Mutating an antibody Fv against a dodecin domain-containing protein

The target was a dodecin domain-containing protein from a Myxococcales bacterium: MNAALNCIEISGESDSSFEDAIRAGISRAVDTIHGIEEAWLENQQLLIHEGKVSGFRVTMKLSVAS

The starting Fv, numbered sequentially along each chain: VH: QVQLVQSGAEVKKPGSSVKVSCKASGGSIKYFTISWVRQAPGQGLEWMGWIKPLVGRTNYAQKFQGRVIITADESSNTAYMELNSLKSEDTAVYYCAKREIEIDMERRRIRIIPLAIWGQGTMVTVSS VL: DIVLTQTPLSLPVSLGDQASISCRSSQSLLHSNGNNYLHWYLQKPGQSPKLLIYKASNRYSGVPDRFSGSGSGTDFTLKISRVEAEDLGVYFCSQEDASRPITFGAGTKLELK

Here is the predicted structure of the unmutated complex.
Amino acid sequence: MNAALNCIEISGESDSSFEDAIRAGISRAVDTIHGIEEAWLENQQLLIHEGKVSGFRVTMKLSVAS
Amino acid sequence: QVQLVQSGAEVKKPGSSVKVSCKASGGSIKYFTISWVRQAPGQGLEWMGWIKPLVGRTNYAQKFQGRVIITADESSNTAYMELNSLKSEDTAVYYCAKREIEIDMERRRIRIIPLAIWGQGTMVTVSS
Amino acid sequence: DIVLTQTPLSLPVSLGDQASISCRSSQSLLHSNGNNYLHWYLQKPGQSPKLLIYKASNRYSGVPDRFSGSGSGTDFTLKISRVEAEDLGVYFCSQEDASRPITFGAGTKLELK
Repeated sequence: MNAALNCIEISGESDSSFEDAIRAGISRAVDTIHGIEEAWLENQQLLIHEGKVSGFRVTMKLSVAS
Repeated sequence: QVQLVQSGAEVKKPGSSVKVSCKASGGSIKYFTISWVRQAPGQGLEWMGWIKPLVGRTNYAQKFQGRVIITADESSNTAYMELNSLKSEDTAVYYCAKREIEIDMERRRIRIIPLAIWGQGTMVTVSS
Repeated sequence: DIVLTQTPLSLPVSLGDQASISCRSSQSLLHSNGNNYLHWYLQKPGQSPKLLIYKASNRYSGVPDRFSGSGSGTDFTLKISRVEAEDLGVYFCSQEDASRPITFGAGTKLELK
């Protein structure tokens, strides 16, 4: 529920899993964005190279209390 | 679930060094922030520092600057805390701990929880 | 560094009592986002600390509703409405917001009188 909140879009990537991609994105975001309360997973994307899964990418919307 | 399992108890002499390991499971340590916290017998908790392996950064409490080295090895999924020039005052239980990133894939919701995941602790005794 | 002062340092109780533990911070822990970055832990003998309350008033998953946190800025309180035997141990407040060194209060020992 974020009808009145500021939303910031971030991404994350991992060669292991979508959960690790989420952790990567959040880990970097908390270094520069204070007040992150929740994030919502917007998109999940498999990265494919030479017919094989090579990575995992996510995009997330961050809820930042104003 | 992410779990942190630490190496066993150690007995050390003054002037020596100790290196405590913290093996992660249920996620890749590359993406974690691992903090080290110690507790002398009968005393409170004292933060020593953290490592962020993804960006290769460490941050040490001023008290431990110059004596502590925190590292991570992605291939073994293990973090390490090394404390040099040990003194009797360094006798303590040493913990690794991390924030929890609560991920609910079905609700597509992520929440950031402070230090919620703790290792079992490693007793380090420094005595002559 | 932010200093956290807990009172009392020892709190003797009977089972079923209400207990109240105070934590005072040397600097405001209230951020512009409206959150207070003050957290509470319980450590039972021989165990690692366990998170109880985060951001002053939010119960962590699995924590019974007899635990509640309140306060803002520099003054914070943890309350236990009816102490049970499993609640005995040492309570720590902590401040953590990812941008400053983490600090802890000295602890409050909740023990049977």

All structures and binding outcomes here were computed, and none was checked by experiment.

Trial 1. We begin with phenylalanine in place of heavy-chain Ile110, in CDR-H3. The isoleucine lay against the target's helical Ile22 and Ile26 and strand residues Ala39, Trp40, Leu41 and Met60, with a backbone hydrogen bond to Ala39. The model suggested that affinity fell far below the parent's. No reliable pose emerged, but the ring was plausibly too bulky for the space between helix and strand.

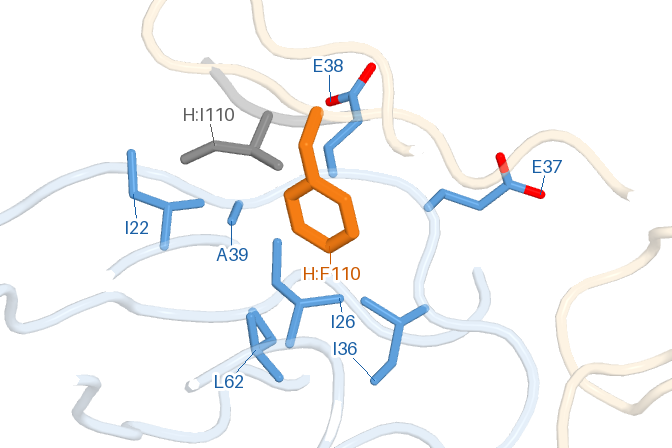
Phenylalanine (orange) in place of heavy-chain Ile110 (gray), with the target's Ile22, Ile26 and Ala39 among the residues in blue. In every panel, a dashed line is a polar contact in that particular model; some don't hold up in repeat predictions, and the text doesn't count them.

Trial 2. Next came arginine in place of heavy-chain Lys52, which made a salt bridge from CDR-H2 to the target's Asp31, together with valine in place of heavy-chain Ile110, between helix and strand. The predicted binding call was a gain, and this became the parent. Arg52 kept the bridge. Val110 kept the backbone bond and the target's Ile22, Ile26 and Ala39, but gave up Trp40, Leu41 and Met60, while heavy-chain Arg109 now touched the target's Glu38. Arginine's broad charged group may suit aspartate, though this trial could not separate the mutations.

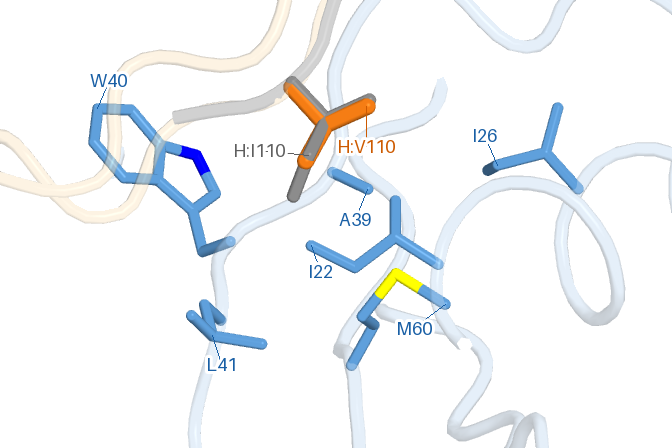
Valine in place of heavy-chain Ile110, with the target's Ile22, Ile26, Ala39, Trp40, Leu41 and Met60.

Trial 3. Leucine went in place of heavy-chain Val110, which touched the target's Ile22, Ile26 and Ala39. In the model, this seemed to strongly disfavor complex formation. Leucine kept the same partners, and only heavy-chain Arg109's contact with the target's Glu38 disappeared, so contacts hardly explain the drop. Valine and isoleucine branch at the beta carbon and favor an extended backbone, which may matter when pairing with a strand.

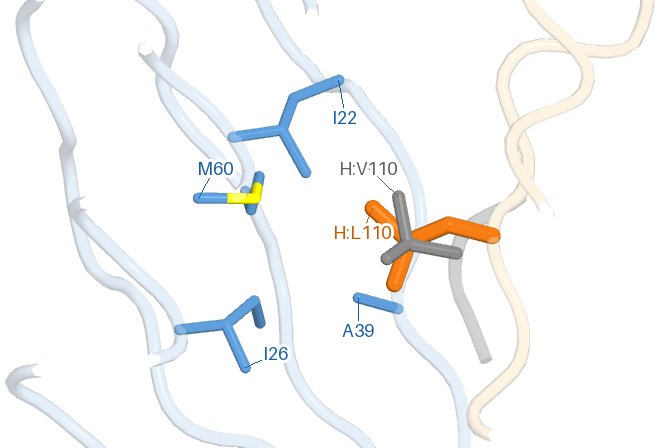
Leucine in place of heavy-chain Val110, with the target's Ile22, Ile26, Ala39 and Met60.

Trial 4. This trial put threonine in place of heavy-chain Ile103 and glutamine in place of heavy-chain Arg108. Ile103 rested on the target's Glu19 and Ile22. Arg108 lay against the target's Leu41, paired with it backbone to backbone, and made further hydrogen bonds to the main chain of Leu41 and Glu42. The model said the interface was greatly weakened. Thr103 lost Glu19, and Gln108 kept the pairing and packing but lost the further bonds. Heavy-chain Val110 reached the target's Leu41, but heavy-chain Lys98 came near the like-charged target Arg23. Lost packing, lost bonds and repulsion could each have contributed.

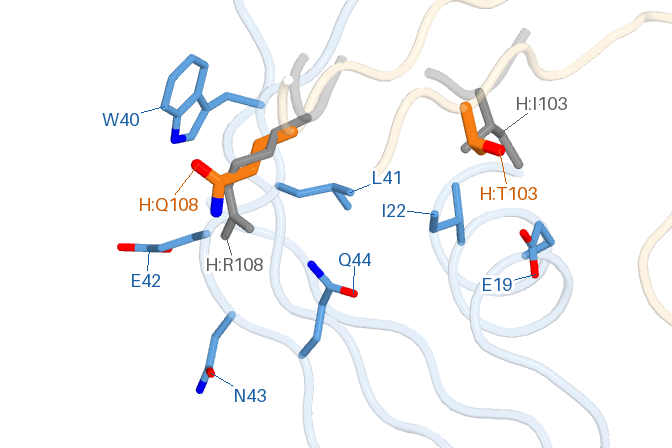
Glutamine in place of heavy-chain Arg108 and threonine in place of heavy-chain Ile103, with the target's Glu19, Ile22, Leu41 and Glu42.

Trial 5. Here we had asparagine in place of heavy-chain Met105, which touched the target's Leu41, and isoleucine in place of heavy-chain Arg108, which bonded to that same strand. The prediction was that affinity would decrease sharply. The complex could not be placed with confidence. Asparagine is a poor partner for leucine, and isoleucine's side chain cannot hydrogen-bond, so either might have been responsible.

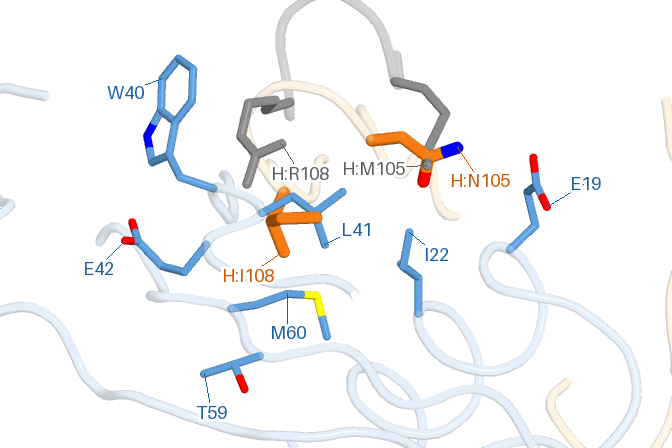
Isoleucine in place of heavy-chain Arg108 and asparagine in place of heavy-chain Met105, laid onto the parent's pose beside the target's Glu19, Ile22, Leu41 and Glu42.

Trial 6. Tryptophan in place of heavy-chain Leu54, which lay on the target's Ala24 and Arg28, was combined with leucine in place of heavy-chain Val110, beside the target's Ile22, Ile26 and Ala39. The modelled complex showed severely impaired binding and had no trustworthy pose. Leu110 alone had already cost a great deal, so the tryptophan could not be judged.

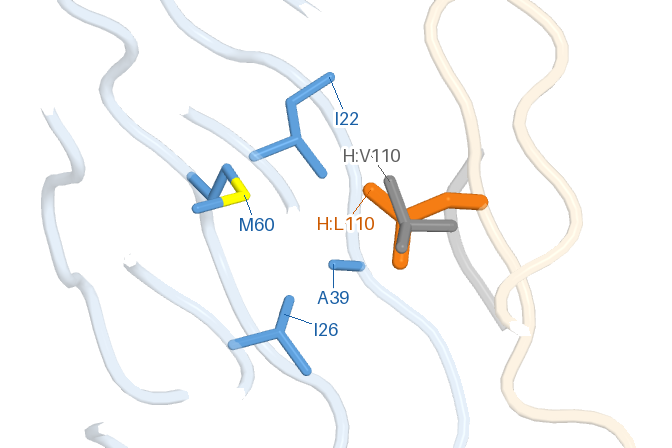
Leucine in place of heavy-chain Val110, near the target's Ile22, Ile26, Ala39 and Met60.

Trial 7. Isoleucine returned in place of heavy-chain Val110, again at the target's Ile22, Ile26 and Ala39. The model suggested that affinity stayed about where it was, and the parent stood. Isoleucine regained the target's Trp40, Leu41 and Met60 but lost Ile26, and contacts elsewhere with Arg28, His34 and Glu38 lapsed. Either beta-branched residue apparently served, which points to heavy-chain Arg52 as the likelier source of the gain in trial 2.

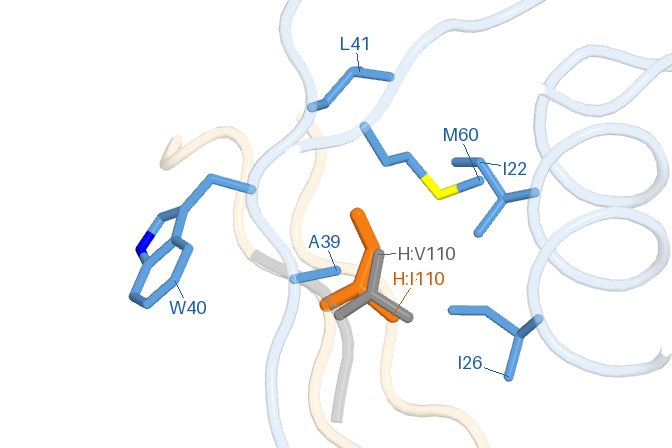
Isoleucine in place of heavy-chain Val110, with the target's Ile22, Ile26, Ala39, Trp40, Leu41 and Met60.

Trial 8. We turn to tryptophan in place of heavy-chain Tyr31 and glutamate in place of heavy-chain Val55. From CDR-H1, the tyrosine hydrogen-bonded to the target's Ser14 and also covered Asp20, Arg23 and Ala24, while the valine only grazed the target's Arg28. The predicted binding call was a loss. Trp31 kept the packing but moved its hydrogen bond to Asp20. Glu55 lay against Arg28 without a salt bridge, and heavy-chain Leu54 lost that residue. New light-chain contacts with the target's Val30, His34 and Gly35 evidently did not compensate, and neither mutation could be singled out.

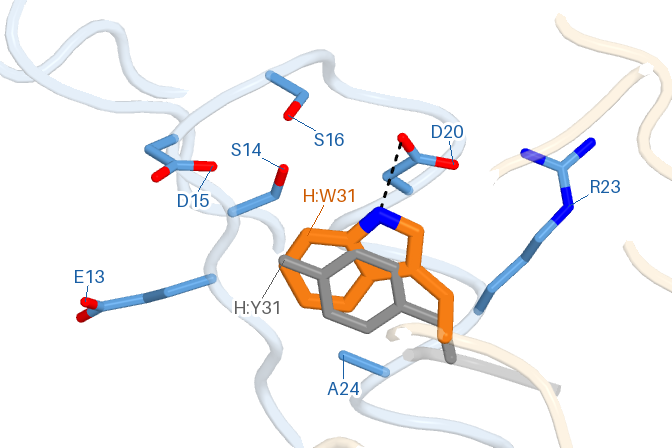
Tryptophan in place of heavy-chain Tyr31, with the target's Ser14, Asp20, Arg23 and Ala24.

Trial 9. In CDR-L1, leucine went in place of light-chain Asn33, which touched the target's Gly35 and hydrogen-bonded to its backbone. Complex formation seemed essentially unaffected in the model, so the parent stayed. Leucine leaned on the target's Glu37 instead, and light-chain Ser99 gained a hydrogen bond to the target's His34. These exchanges along the target's loop may have balanced out.

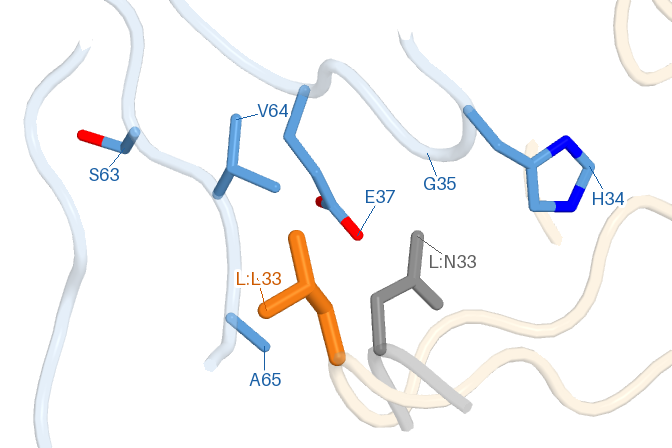
Leucine in place of light-chain Asn33, with the target's His34, Gly35 and Glu37.

Trial 10. Histidine was tried in place of heavy-chain Ser28, which scarcely reached the target's Asp20. The model said the interface was about as strong as before, and the mutation was not kept. Histidine met Asp20 and hydrogen-bonded to it. Heavy-chain Ile112 gained a backbone bond to the target's Glu37, while heavy-chain Arg109 lost the target's Glu38. A polar contact at the rim may gain little over bonding to water.

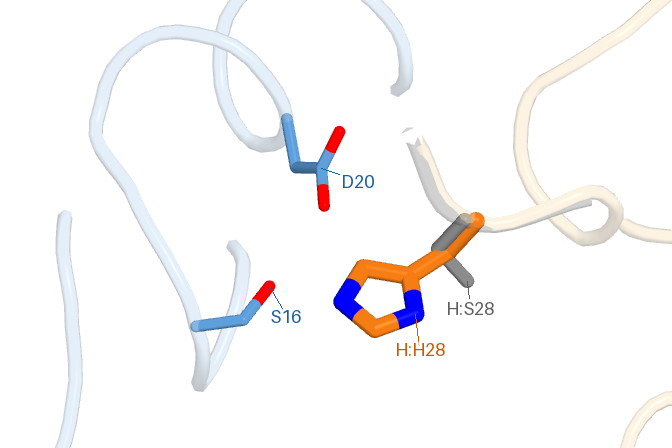
Histidine in place of heavy-chain Ser28, with the target's Ser16 and Asp20.

Trial 11. Phenylalanine went in place of heavy-chain Met105, whose only partner was the target's Leu41. Affinity was predicted to increase, and this became the parent. The ring kept Leu41 and added the target's Phe18, Glu19 and Ile22 on the helix and Gln44 on the strand. Heavy-chain Val110 also reached Leu41, and the backbone of heavy-chain Ser28 bonded to the target's Asp20. The broad, rigid ring probably covered a largely nonpolar patch that methionine had left open.

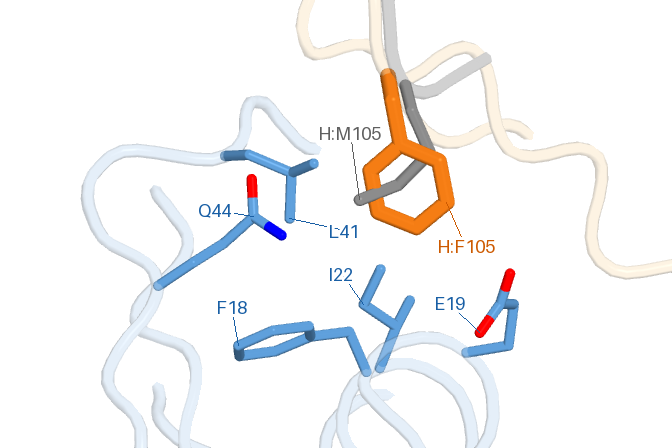
Phenylalanine in place of heavy-chain Met105, with the target's Phe18, Glu19, Ile22, Leu41 and Gln44.

Trial 12. Next was tyrosine in place of heavy-chain Val110, which now touched the target's Ile22, Ile26, Ala39 and Leu41. The complex showed drastically impaired binding in the prediction. As with phenylalanine here, no dependable pose was found, again suggesting that this site had no room for a ring.

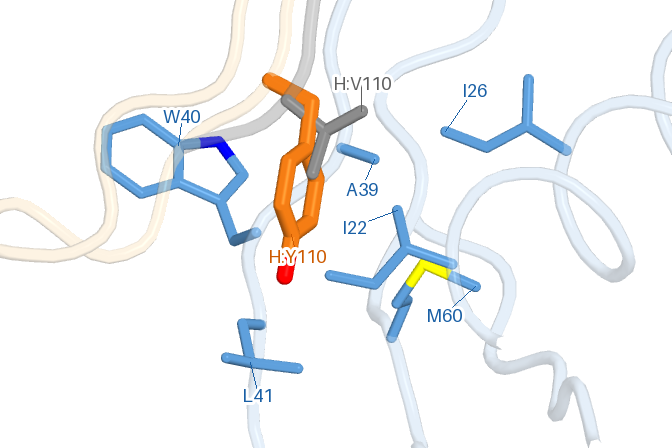
Tyrosine in place of heavy-chain Val110, with the target's Ile22, Ile26, Ala39 and Leu41.

Trial 13. This trial paired phenylalanine in place of heavy-chain Arg52, the salt-bridge partner of the target's Asp31, with arginine in place of heavy-chain Ile112, which touched the target's Ile26 and Ile36 and paired with the backbone of Glu37. The model suggested lower affinity than the parent's. Phe52 lost the bridge and rested on the target's Ser27. Arg112 kept Ile26 and the pairing, reached Val30, bonded to the backbone of Ile36 and formed a salt bridge with Glu37. However, light-chain Asn35 lost its bond to Glu37, and heavy-chain Lys98 approached the target's Arg23. The lost bridge, or a charge among nonpolar residues, may have outweighed the additions.

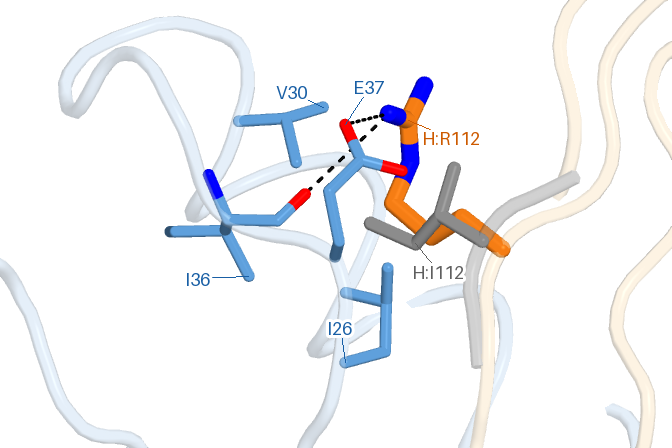
Arginine in place of heavy-chain Ile112, with the target's Ile26, Val30, Ile36 and Glu37.

Trial 14. In CDR-L3, leucine went in place of light-chain Ser99, which hydrogen-bonded to the target's His34. The predicted binding call was no real change, and the parent remained. Leucine lay against His34 instead, while light-chain His31 lost touch with it. Polar and nonpolar contact seemed about equally useful here.

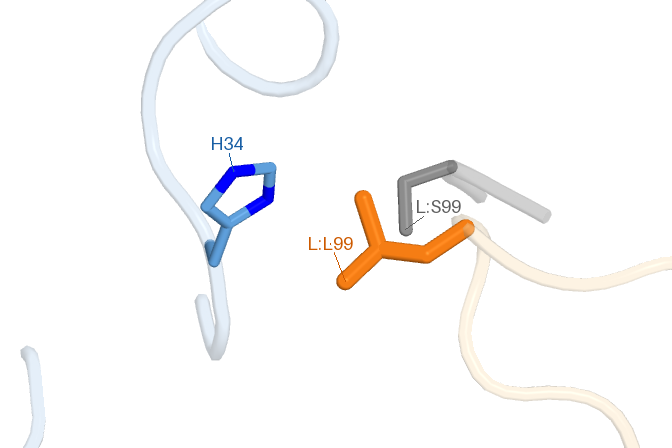
Leucine in place of light-chain Ser99, with the target's His34.

Trial 15. Isoleucine in place of heavy-chain Arg108, which bonded to the target's Leu41 and Glu42, came with phenylalanine in place of heavy-chain Ile112, which touched the target's Ile26 and Ile36. In the model, the pair seemed to heavily disfavor complex formation. Without a credible pose, lost hydrogen bonds and crowding by the ring were only possible explanations.

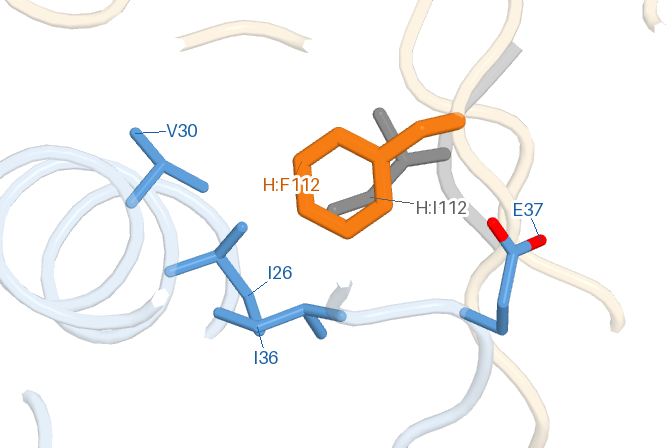
Phenylalanine in place of heavy-chain Ile112, with the target's Ile26, Val30, Ile36 and Glu37.

The best design came from trial 11 and carried heavy-chain Arg52, Phe105 and Val110. It was predicted to bind far better than the start, with moderate confidence in its interface.

Its sequence: VH: QVQLVQSGAEVKKPGSSVKVSCKASGGSIKYFTISWVRQAPGQGLEWMGWIRPLVGRTNYAQKFQGRVIITADESSNTAYMELNSLKSEDTAVYYCAKREIEIDFERRRVRIIPLAIWGQGTMVTVSS VL: DIVLTQTPLSLPVSLGDQASISCRSSQSLLHSNGNNYLHWYLQKPGQSPKLLIYKASNRYSGVPDRFSGSGSGTDFTLKISRVEAEDLGVYFCSQEDASRPITFGAGTKLELK

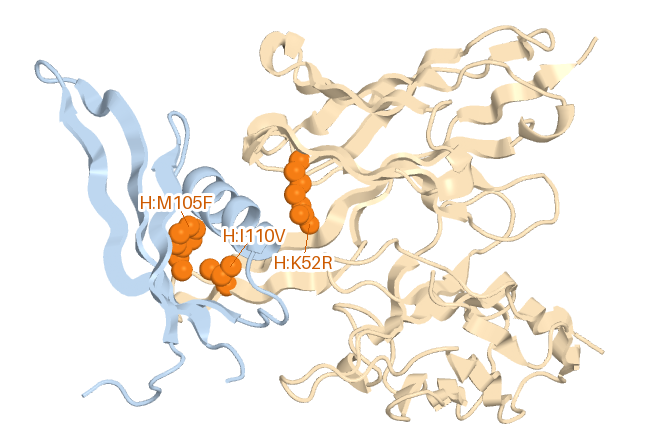
The whole final complex, with the target pale blue, the binder pale orange and the mutated side chains as orange spheres.

So what did this target want? The predictions favored a CDR-H3 that paired its backbone with the target's Glu37, Ala39 and Leu41 and laid nonpolar side chains between that stretch and the helix. In the heavy chain, they favored valine or isoleucine at 110, phenylalanine at 105, and arginine at 52 facing the target's Asp31. They also supported keeping heavy-chain Arg108, Ile103, Ile112 and Tyr31, although these were only changed alongside other mutations. Heavy-chain Arg57 and Arg111 bridged to the target's Asp31 and Glu38 but were never varied. Heavy-chain 28 and light-chain 33 and 99 tolerated the replacements tried. The predictions argued against leucine or an aromatic ring at heavy-chain 110 and, less cleanly, against giving up the arginines at heavy-chain 52 and 108.